Biochemist: The target is a TatD-family hydrolase from Treponema: MFTDSHCHLRHISQKTAHFPLILKAMQEEKYPFIMDIGTDVGDFMPRYKAVADAWGTAGNVPDFIHFSAGLWPGRAAIEHRAEAMRMLETDIQAILKSGQSYSAVGECGIDRYWNHAGAAGTGTGDLAGEELLFLEQLALAERYGLAVIIHSRDGFEPTLRCIDEVGWHRGVIHCFSYGKKEAEAFLERGWYLSFPATITYADNAETASEIAELVRMVPDDRLLLETDAPYLAPQPVRREVNTPLNIPYTYRAASEYRHCSIEHLCSTVYRNCCRLFSVLHSQRF

The starting design is a 64-residue minibinder: MDIPEYVNGLSPEELKKFMKVLESFIFGDDDDDDDDDDDIKDFKKVISNLSYEDQDYLYWMLER

Predicted structure:
């Protein structure tokens, strides 16, 4: 009964021939909720097709798999923002018209490690353009009543400034990598925090204690867990293509840090994903 | 080391080799160290100094 709040299913399909078996195994293990995350212009239909083809039912996907659409803060989307945003809105409309009860705008946000370097190649160095792309996606989410899925790396202050500017505080900081003070700032605003298998990476007691304190401080009603698959395999299975089937390692670590049962944690994360990712126009609380 | 600047300085051929070495660190592969040329050895040194998280995100950025 494990929920995965953030994975890249098409990327998994590109890295292993076992993808159809992985989908079947998630059904057999009764995974109730998987969020597949968009990152690029126009990627919803290719991502949907990758899942539908592997599932083997013409044009259909499993009912436990849901889709976001969003623009990771990469050079192409930043440099061609107006066109990228028009195409993103088209993808959002397609997802909603497909009858999905769960979605989000994301993955979007700030990456100052790559973009701050001012490098040619992969980074842009256009810090203002990065923020404008993020602000427009926050505004898009507000217009559609959708949650936001945020990527934030080396960019706590600009991330916080952008979310405060728009004031749409319905979302999650995925793959949370900041400290306790930063966590408090997001939680005070009502954001969810999500942890991937990096919480299994501690190789000494001091690091493990710091991770445990961070994971423990998040209230039950603001905690998510994720794989970020095919990336970030848990420590015991590092050097393998990660999949949502590995999320139990992350649940086990989080349950130990939080002093709760895995059963409690499974129920908590599932309820949080359903609450967060519900499309508001169809939502009844 | 400034990794974004380092990879931006690689030729297209060097980048292909770098990506293959990086893939093996993340997803596993059978590499024969005896056949490694100097470029491959240098790439392995750079990548081995990265955290697991940074290896995966570097790969993500470069495959885009």

What is the site like?

Structural biologist: It is mostly loops, with aromatics such as target Trp72, Trp114 and Tyr231 alongside basic residues such as Lys15, Arg238 and Arg239. Every structure and binding change here is computed, not observed. Each candidate is compared with the reference, the best design so far.

Biochemist: Take I26V, W60F and M61A. Binder Ile26 grazes target Arg238–Glu240, Trp60 lies against target Thr39, Trp72 and Tyr231, and Met61 against target Trp72, Trp114 and Thr122. Which binds more tightly, candidate or reference?

Structural biologist: The candidate, by prediction, so it becomes the reference. Phe60 adds target His11, Ala61 keeps only target Trp114, and Val26 stays peripheral. Binder Phe27 gains target Pro230 and Tyr231. Smaller side chains may let the binder settle closer, though no substitution can be credited alone.

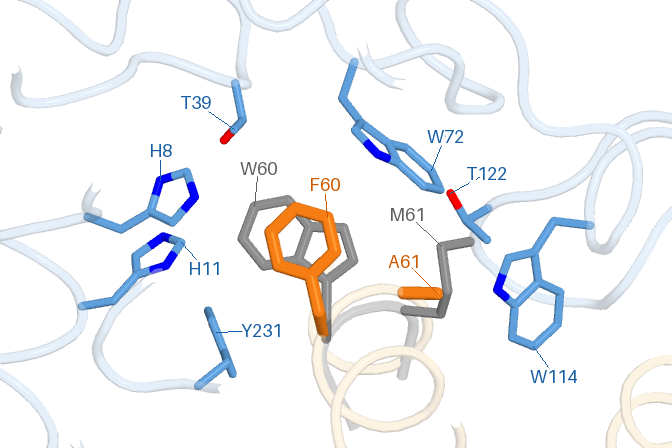
W60F and M61A near target Trp72, Trp114 and Tyr231, with old side chains gray, new ones orange and target residues blue. In every panel, a dashed line is a polar contact in that particular model; only those that persist from model to model count as bonds in the text.

Biochemist: What do F25N, Y52A, F60L and E63D do? Binder Phe25 rests on target Arg239, Tyr52 on target Tyr201 and Arg238, and Phe60 in its niche by target Trp72. Binder Glu63 bonds to target Lys15 and Tyr231.

Structural biologist: They greatly loosen the predicted interaction. Asp63 keeps those bonds, but Asn25 hardly reaches target Arg239, Ala52 has just a backbone hydrogen bond, and Leu60 retains only target Tyr231. Lost aromatic packing probably matters.

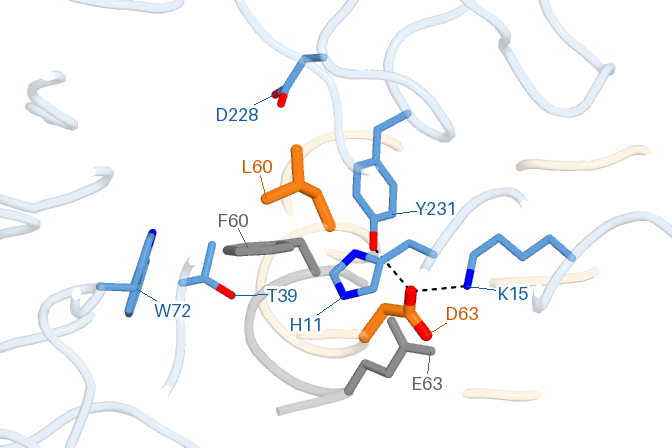
F60L and E63D with target His11, Lys15, Trp72 and Tyr231.

Biochemist: Are F25L, G28R, E53L and A61P an improvement or a regression? Binder Phe25 and, faintly, Gly28 meet target Arg239; Glu53 meets target Thr198 and Leu232, and Ala61 target Trp114.

Structural biologist: A large predicted regression, with no reliable placement on the target. Proline may disrupt the binder's fourth helix, but there are no contacts to interpret.

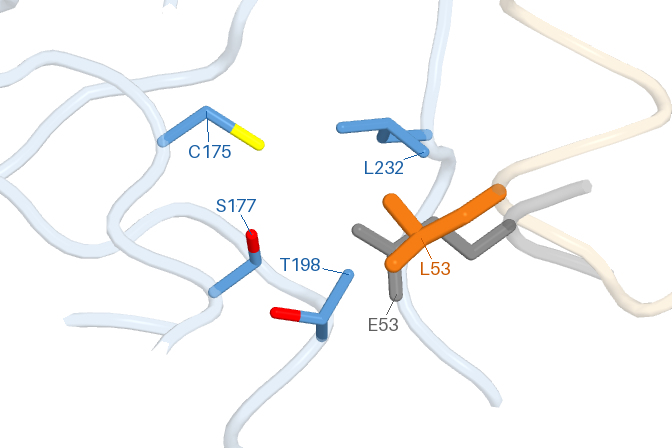
E53L with target Thr198 and Leu232.

Biochemist: Do F25R, F27Y, Y59F and A61R damage binding? Besides Phe25 and Ala61, they replace binder Phe27, nestled among target Lys15, Pro230, Tyr231 and Val241, and Tyr59, hydrogen-bonded to target Lys15.

Structural biologist: They do; modelled binding suffers badly and the pose is uncertain. Phe59 lacks a hydrogen-bonding hydroxyl, and Arg25 might repel target Arg239, but both explanations are conjecture.

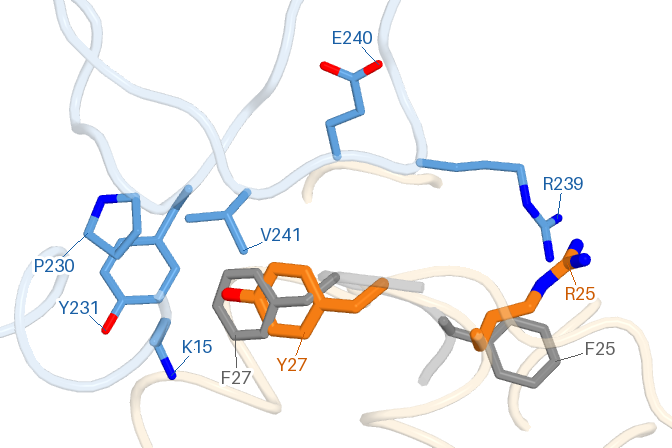
F27Y and F25R with target Lys15, Tyr231 and Arg239.

Biochemist: With I3V, F27L and E53A, does the candidate retain, exceed or fall short of reference binding? Binder Ile3 brushes target Tyr113, Phe27 fills that patch, and Glu53 leans on target Thr198 and Leu232.

Structural biologist: It falls far short in the prediction. Val3 changes little, while Leu27 and Ala53 only skim the target. Both seem too small to preserve the packing.

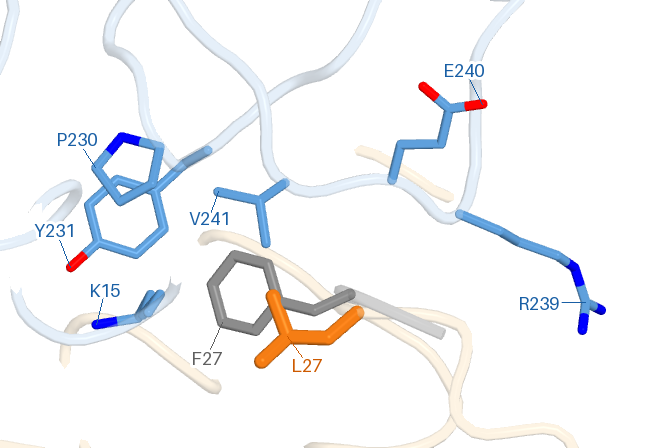
F27L with target Lys15, Pro230, Tyr231 and Val241.

Biochemist: F27Y, Q55L and L58F replace binder Phe27 in its patch, Gln55 just reaching target Arg238, and Leu58 on target Trp114. Which design binds more tightly?

Structural biologist: The reference, by a wide computed margin. Phe58 adds target Tyr113 and Leu55 holds nothing steadily. Tyr27 loses target Pro230 and Tyr231, so its hydroxyl may fit poorly there.

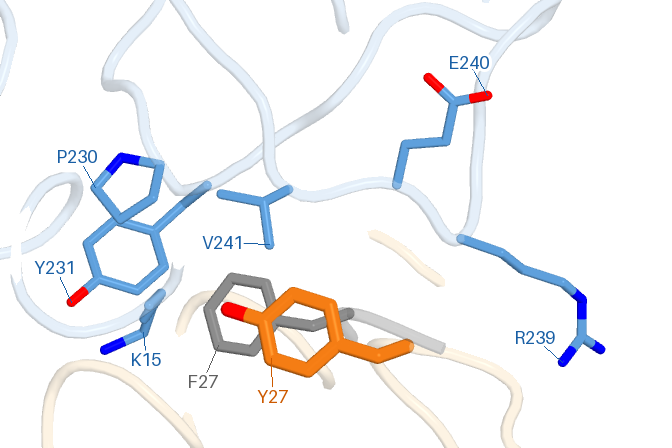
F27Y with target Pro230, Tyr231 and Val241.

Biochemist: What about N8S, E23D, F25Y and D56S? Binder Asn8 skirts target Gly118–Ala120, Glu23 pairs with target Lys15, and Phe25 holds target Arg239. Binder Asp56 bonds to target Arg238 and the Leu232 backbone.

Structural biologist: They tighten the predicted interaction, giving a new reference. Ser8 meets target Gly121, Asp23 keeps the salt bridge, and Tyr25 keeps a backbone hydrogen bond to target Arg239. Ser56 merely touches target Leu232, and binder Glu63 loses its bonds. However, binder Tyr52 gains target Leu232, Arg239 and a hydrogen bond to the Ala233 backbone. That deeper seating may outweigh the losses.

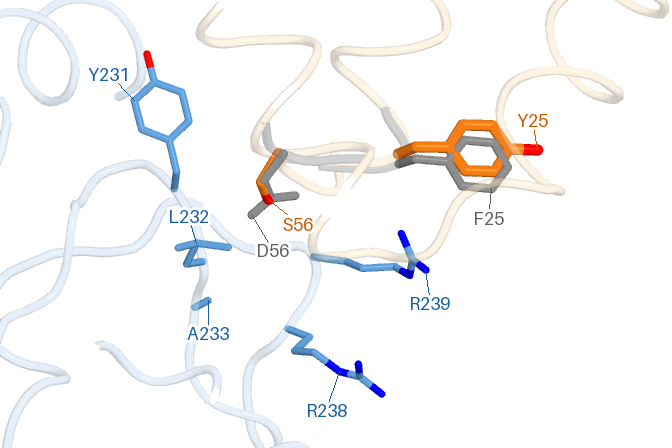
D56S and F25Y with target Leu232, Arg238 and Arg239.

Biochemist: Next come D30L, S48Y and Y52D. Binder Asp30 and Ser48 have no lasting target contacts, while Tyr52 spans target Tyr201, Leu232, Ala233, Arg238 and Arg239. Improvement or regression?

Structural biologist: A steep regression, as modelled. Leu30 and Tyr48 stay unengaged. Asp52 forms a salt bridge with target Arg238 but loses Leu232, Ala233 and Arg239. A charge pair apparently cannot replace the ring's broad fit.

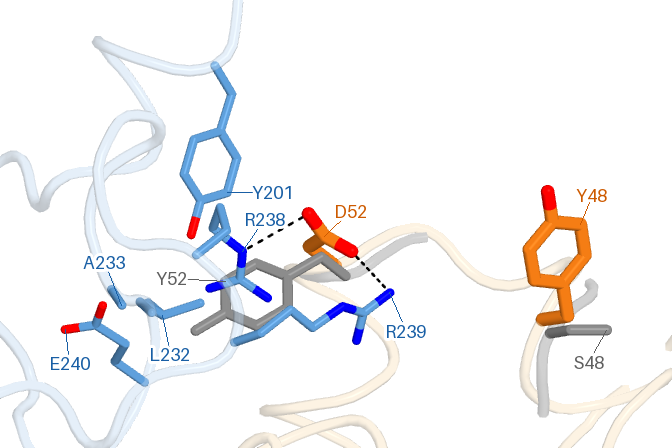
Y52D and S48Y with target Tyr201, Ala233 and Arg238.

Biochemist: Do F27W, Y52A, Y57Q and F60W harm binding? Binder Phe27, Tyr52 and Phe60 occupy the patches described, and Tyr57 hydrogen-bonds to target Asp111 while lying against Tyr113 and Arg153.

Structural biologist: Yes, predicted binding drops sharply, and no trustworthy pose emerges. With so many interface aromatics changed together, the cause is unresolved.

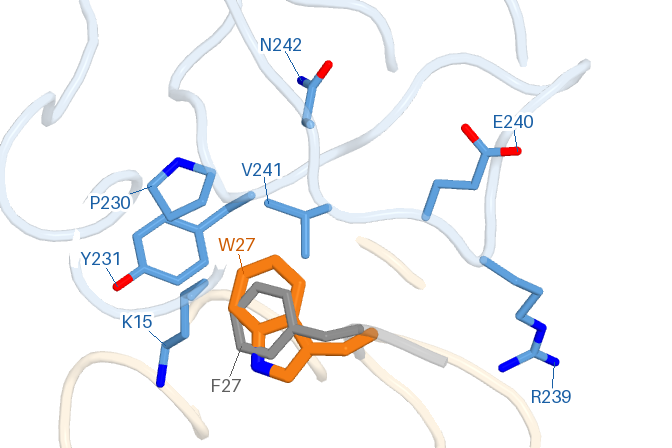
F27W with target Lys15, Tyr231 and Val241.

Biochemist: Consider P4V, S24A and L58I. Binder Pro4 sits on target Tyr113 and Trp114, Leu58 on target Trp114, and Ser24 has no stable partner. Is reference binding retained, exceeded or missed?

Structural biologist: Retained, the prediction says, and the reference stays. Val4 keeps the same partners, Ile58 adds target Tyr113, and Ala24 remains free. This aromatic surface seems to accept similar nonpolar shapes.

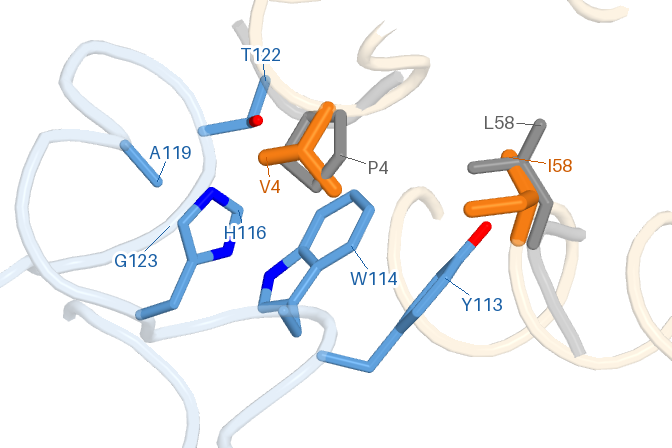
P4V and L58I with target Tyr113 and Trp114.

Biochemist: Now E5D, V26Y, G28K and F60W. Binder Glu5 grazes target Gly118, and Val26 target Arg239 and Glu240. Binder Gly28 bonds backbone to backbone with target Arg239, and Phe60 now also reaches target His8. Which design binds better?

Structural biologist: The reference is predicted to, by far; the candidate has no dependable pose. Losing glycine could strain the binder's loop. Trp60 sits at the interface in the starting design, so it need not be the cause.

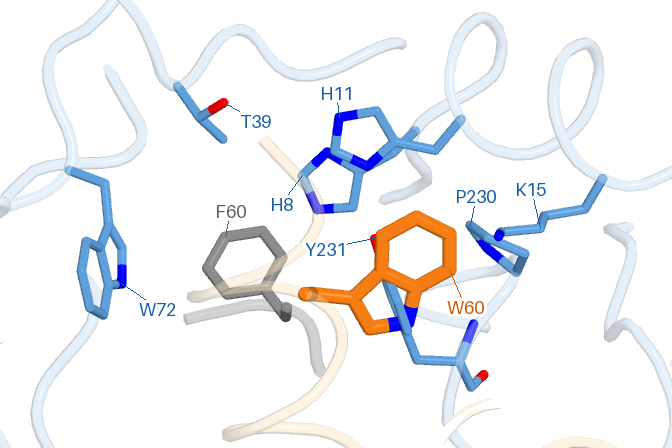
F60W, laid onto the earlier design's pose, with target His11, Trp72 and Tyr231.

Biochemist: What do Y25F, F27V, Y52R and A61K do? Binder Tyr25 bonds to target Arg239, Phe27 lies by target Tyr231, Tyr52 by target Arg238, and Ala61 against target Trp72 and Trp114.

Structural biologist: They loosen the computed interaction severely, leaving the placement doubtful. Arg52 would bring positive charge near the target's arginines, and Val27 removes a ring, but neither explanation is established.

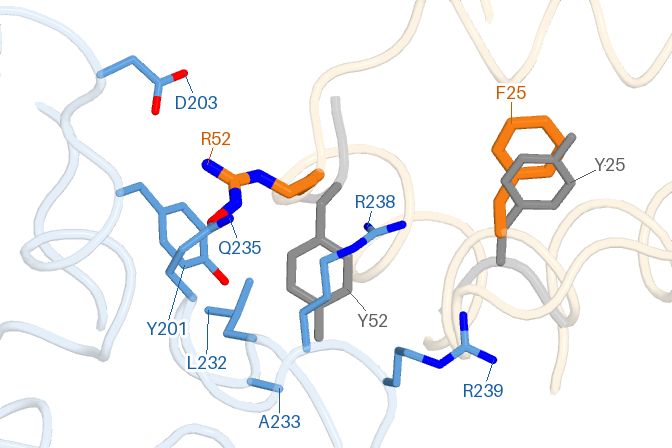
Y52R and Y25F with target Tyr201, Arg238 and Arg239.

Biochemist: P4V, I40T and Y52D change binder Pro4 on target Tyr113 and Trp114, the unengaged Ile40, and Tyr52 with its bond to target Ala233. Improvement or regression?

Structural biologist: A major predicted regression. Val4 adds target His116, Thr40 stays unengaged, and Asp52 holds only target Arg238. P4V is tolerated in an earlier candidate, which points toward Y52D, although I40T could affect the fold.

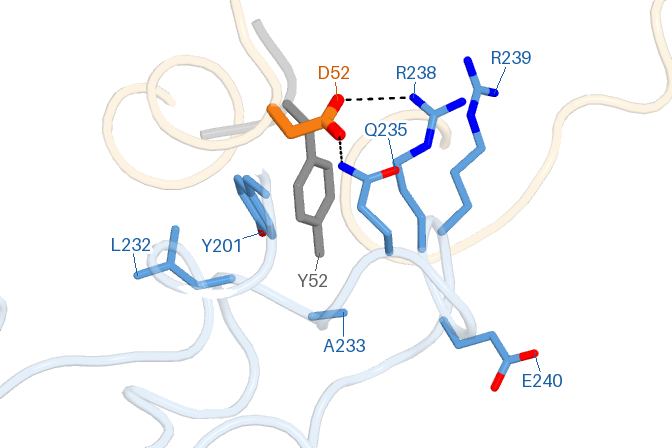
Y52D with target Leu232, Ala233 and Arg238.

Biochemist: Do V26Y, F27Y and Y52L damage binding? Binder Val26 is at the rim by target Glu240, Phe27 against target Pro230, and Tyr52 against target Leu232.

Structural biologist: They do, heavily, in the prediction, and the pose is unreliable. Leucine offers neither ring nor hydroxyl, but its share of the loss is unknown.

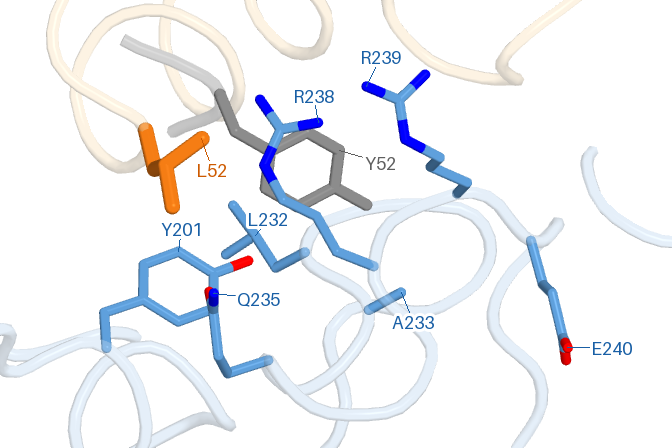
Y52L with target Tyr201, Leu232 and Ala233.

Biochemist: F27N, D54R and Y57H replace binder Phe27 by target Tyr231, Asp54 salt-bridged to target Arg153, and Tyr57 bonded to target Asp111. Does this match, exceed or fall short of the reference?

Structural biologist: Its expected binding falls well short. Asn27 keeps only target Val241. Arg54 trades the salt bridge for contact with target Tyr113, and His57 keeps its hydrogen bond but loses target Arg153. Lost packing and reversed charge plausibly both contribute.

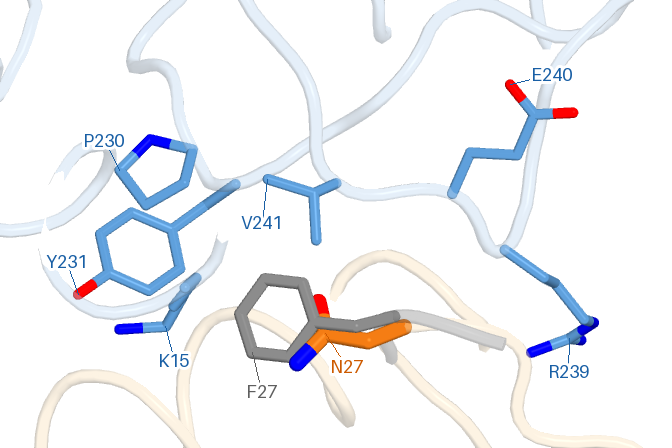
F27N with target Pro230, Tyr231 and Val241.

Biochemist: Take I3A, F27N, E53F and A61L. Binder Ile3 brushes target Tyr113, Phe27 fills its patch, Glu53 meets target Thr198 and Leu232, and Ala61 target Trp72 and Trp114. Which design binds more tightly?

Structural biologist: The reference, by a large predicted margin. Ala3 and Phe53 keep the same partners and Leu61 adds target Tyr113, yet Asn27 again holds only target Val241. The missing ring is the likeliest explanation.

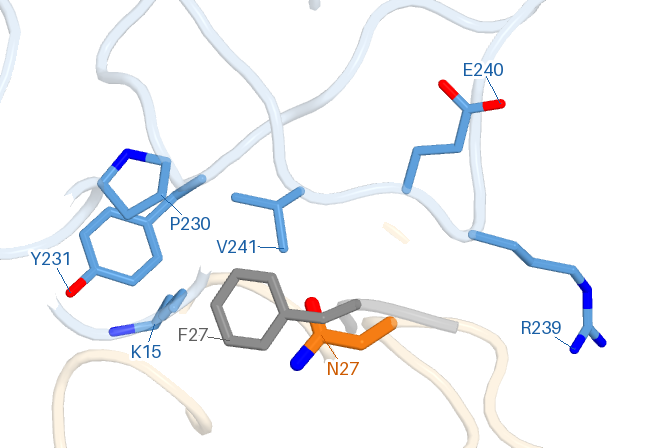
F27N with target Lys15, Tyr231 and Val241.

Biochemist: Which design is best overall?

Structural biologist: The one carrying I26V, W60F, M61A, N8S, E23D, F25Y and D56S. It is predicted to bind far better than the start, with a confident interface: MDIPEYVSGLSPEELKKFMKVLDSYVFGDDDDDDDDDDDIKDFKKVISNLSYEDQSYLYFALER

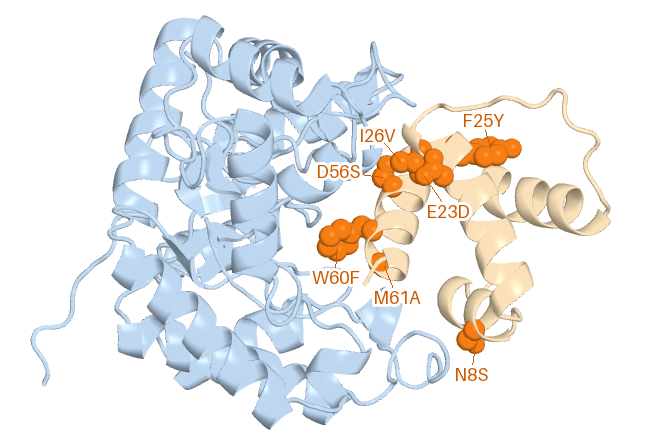
The final complex, with target pale blue, binder pale orange and side chains differing from the start as orange spheres.

Biochemist: So what does this target want?

Structural biologist: The predictions favor well-fitted aromatics on the binder: Phe27 against target Pro230, Tyr231 and Val241, Tyr52 across target Leu232, Ala233 and Arg238, and Phe60 beside target Trp72. Binder Tyr57 and Tyr59 add hydrogen bonds, while Asp23, Asp54 and Arg64 complement target Lys15, Arg153 and Asp40. The best design has small residues at binder positions 28, 56 and 61, and positions 4 and 58 tolerate modest nonpolar swaps.

Above all, the predictions argue against replacing binder Phe27, even with another aromatic, or Tyr52, even for a salt bridge. Every candidate doing so fares much worse, although each also carries other substitutions.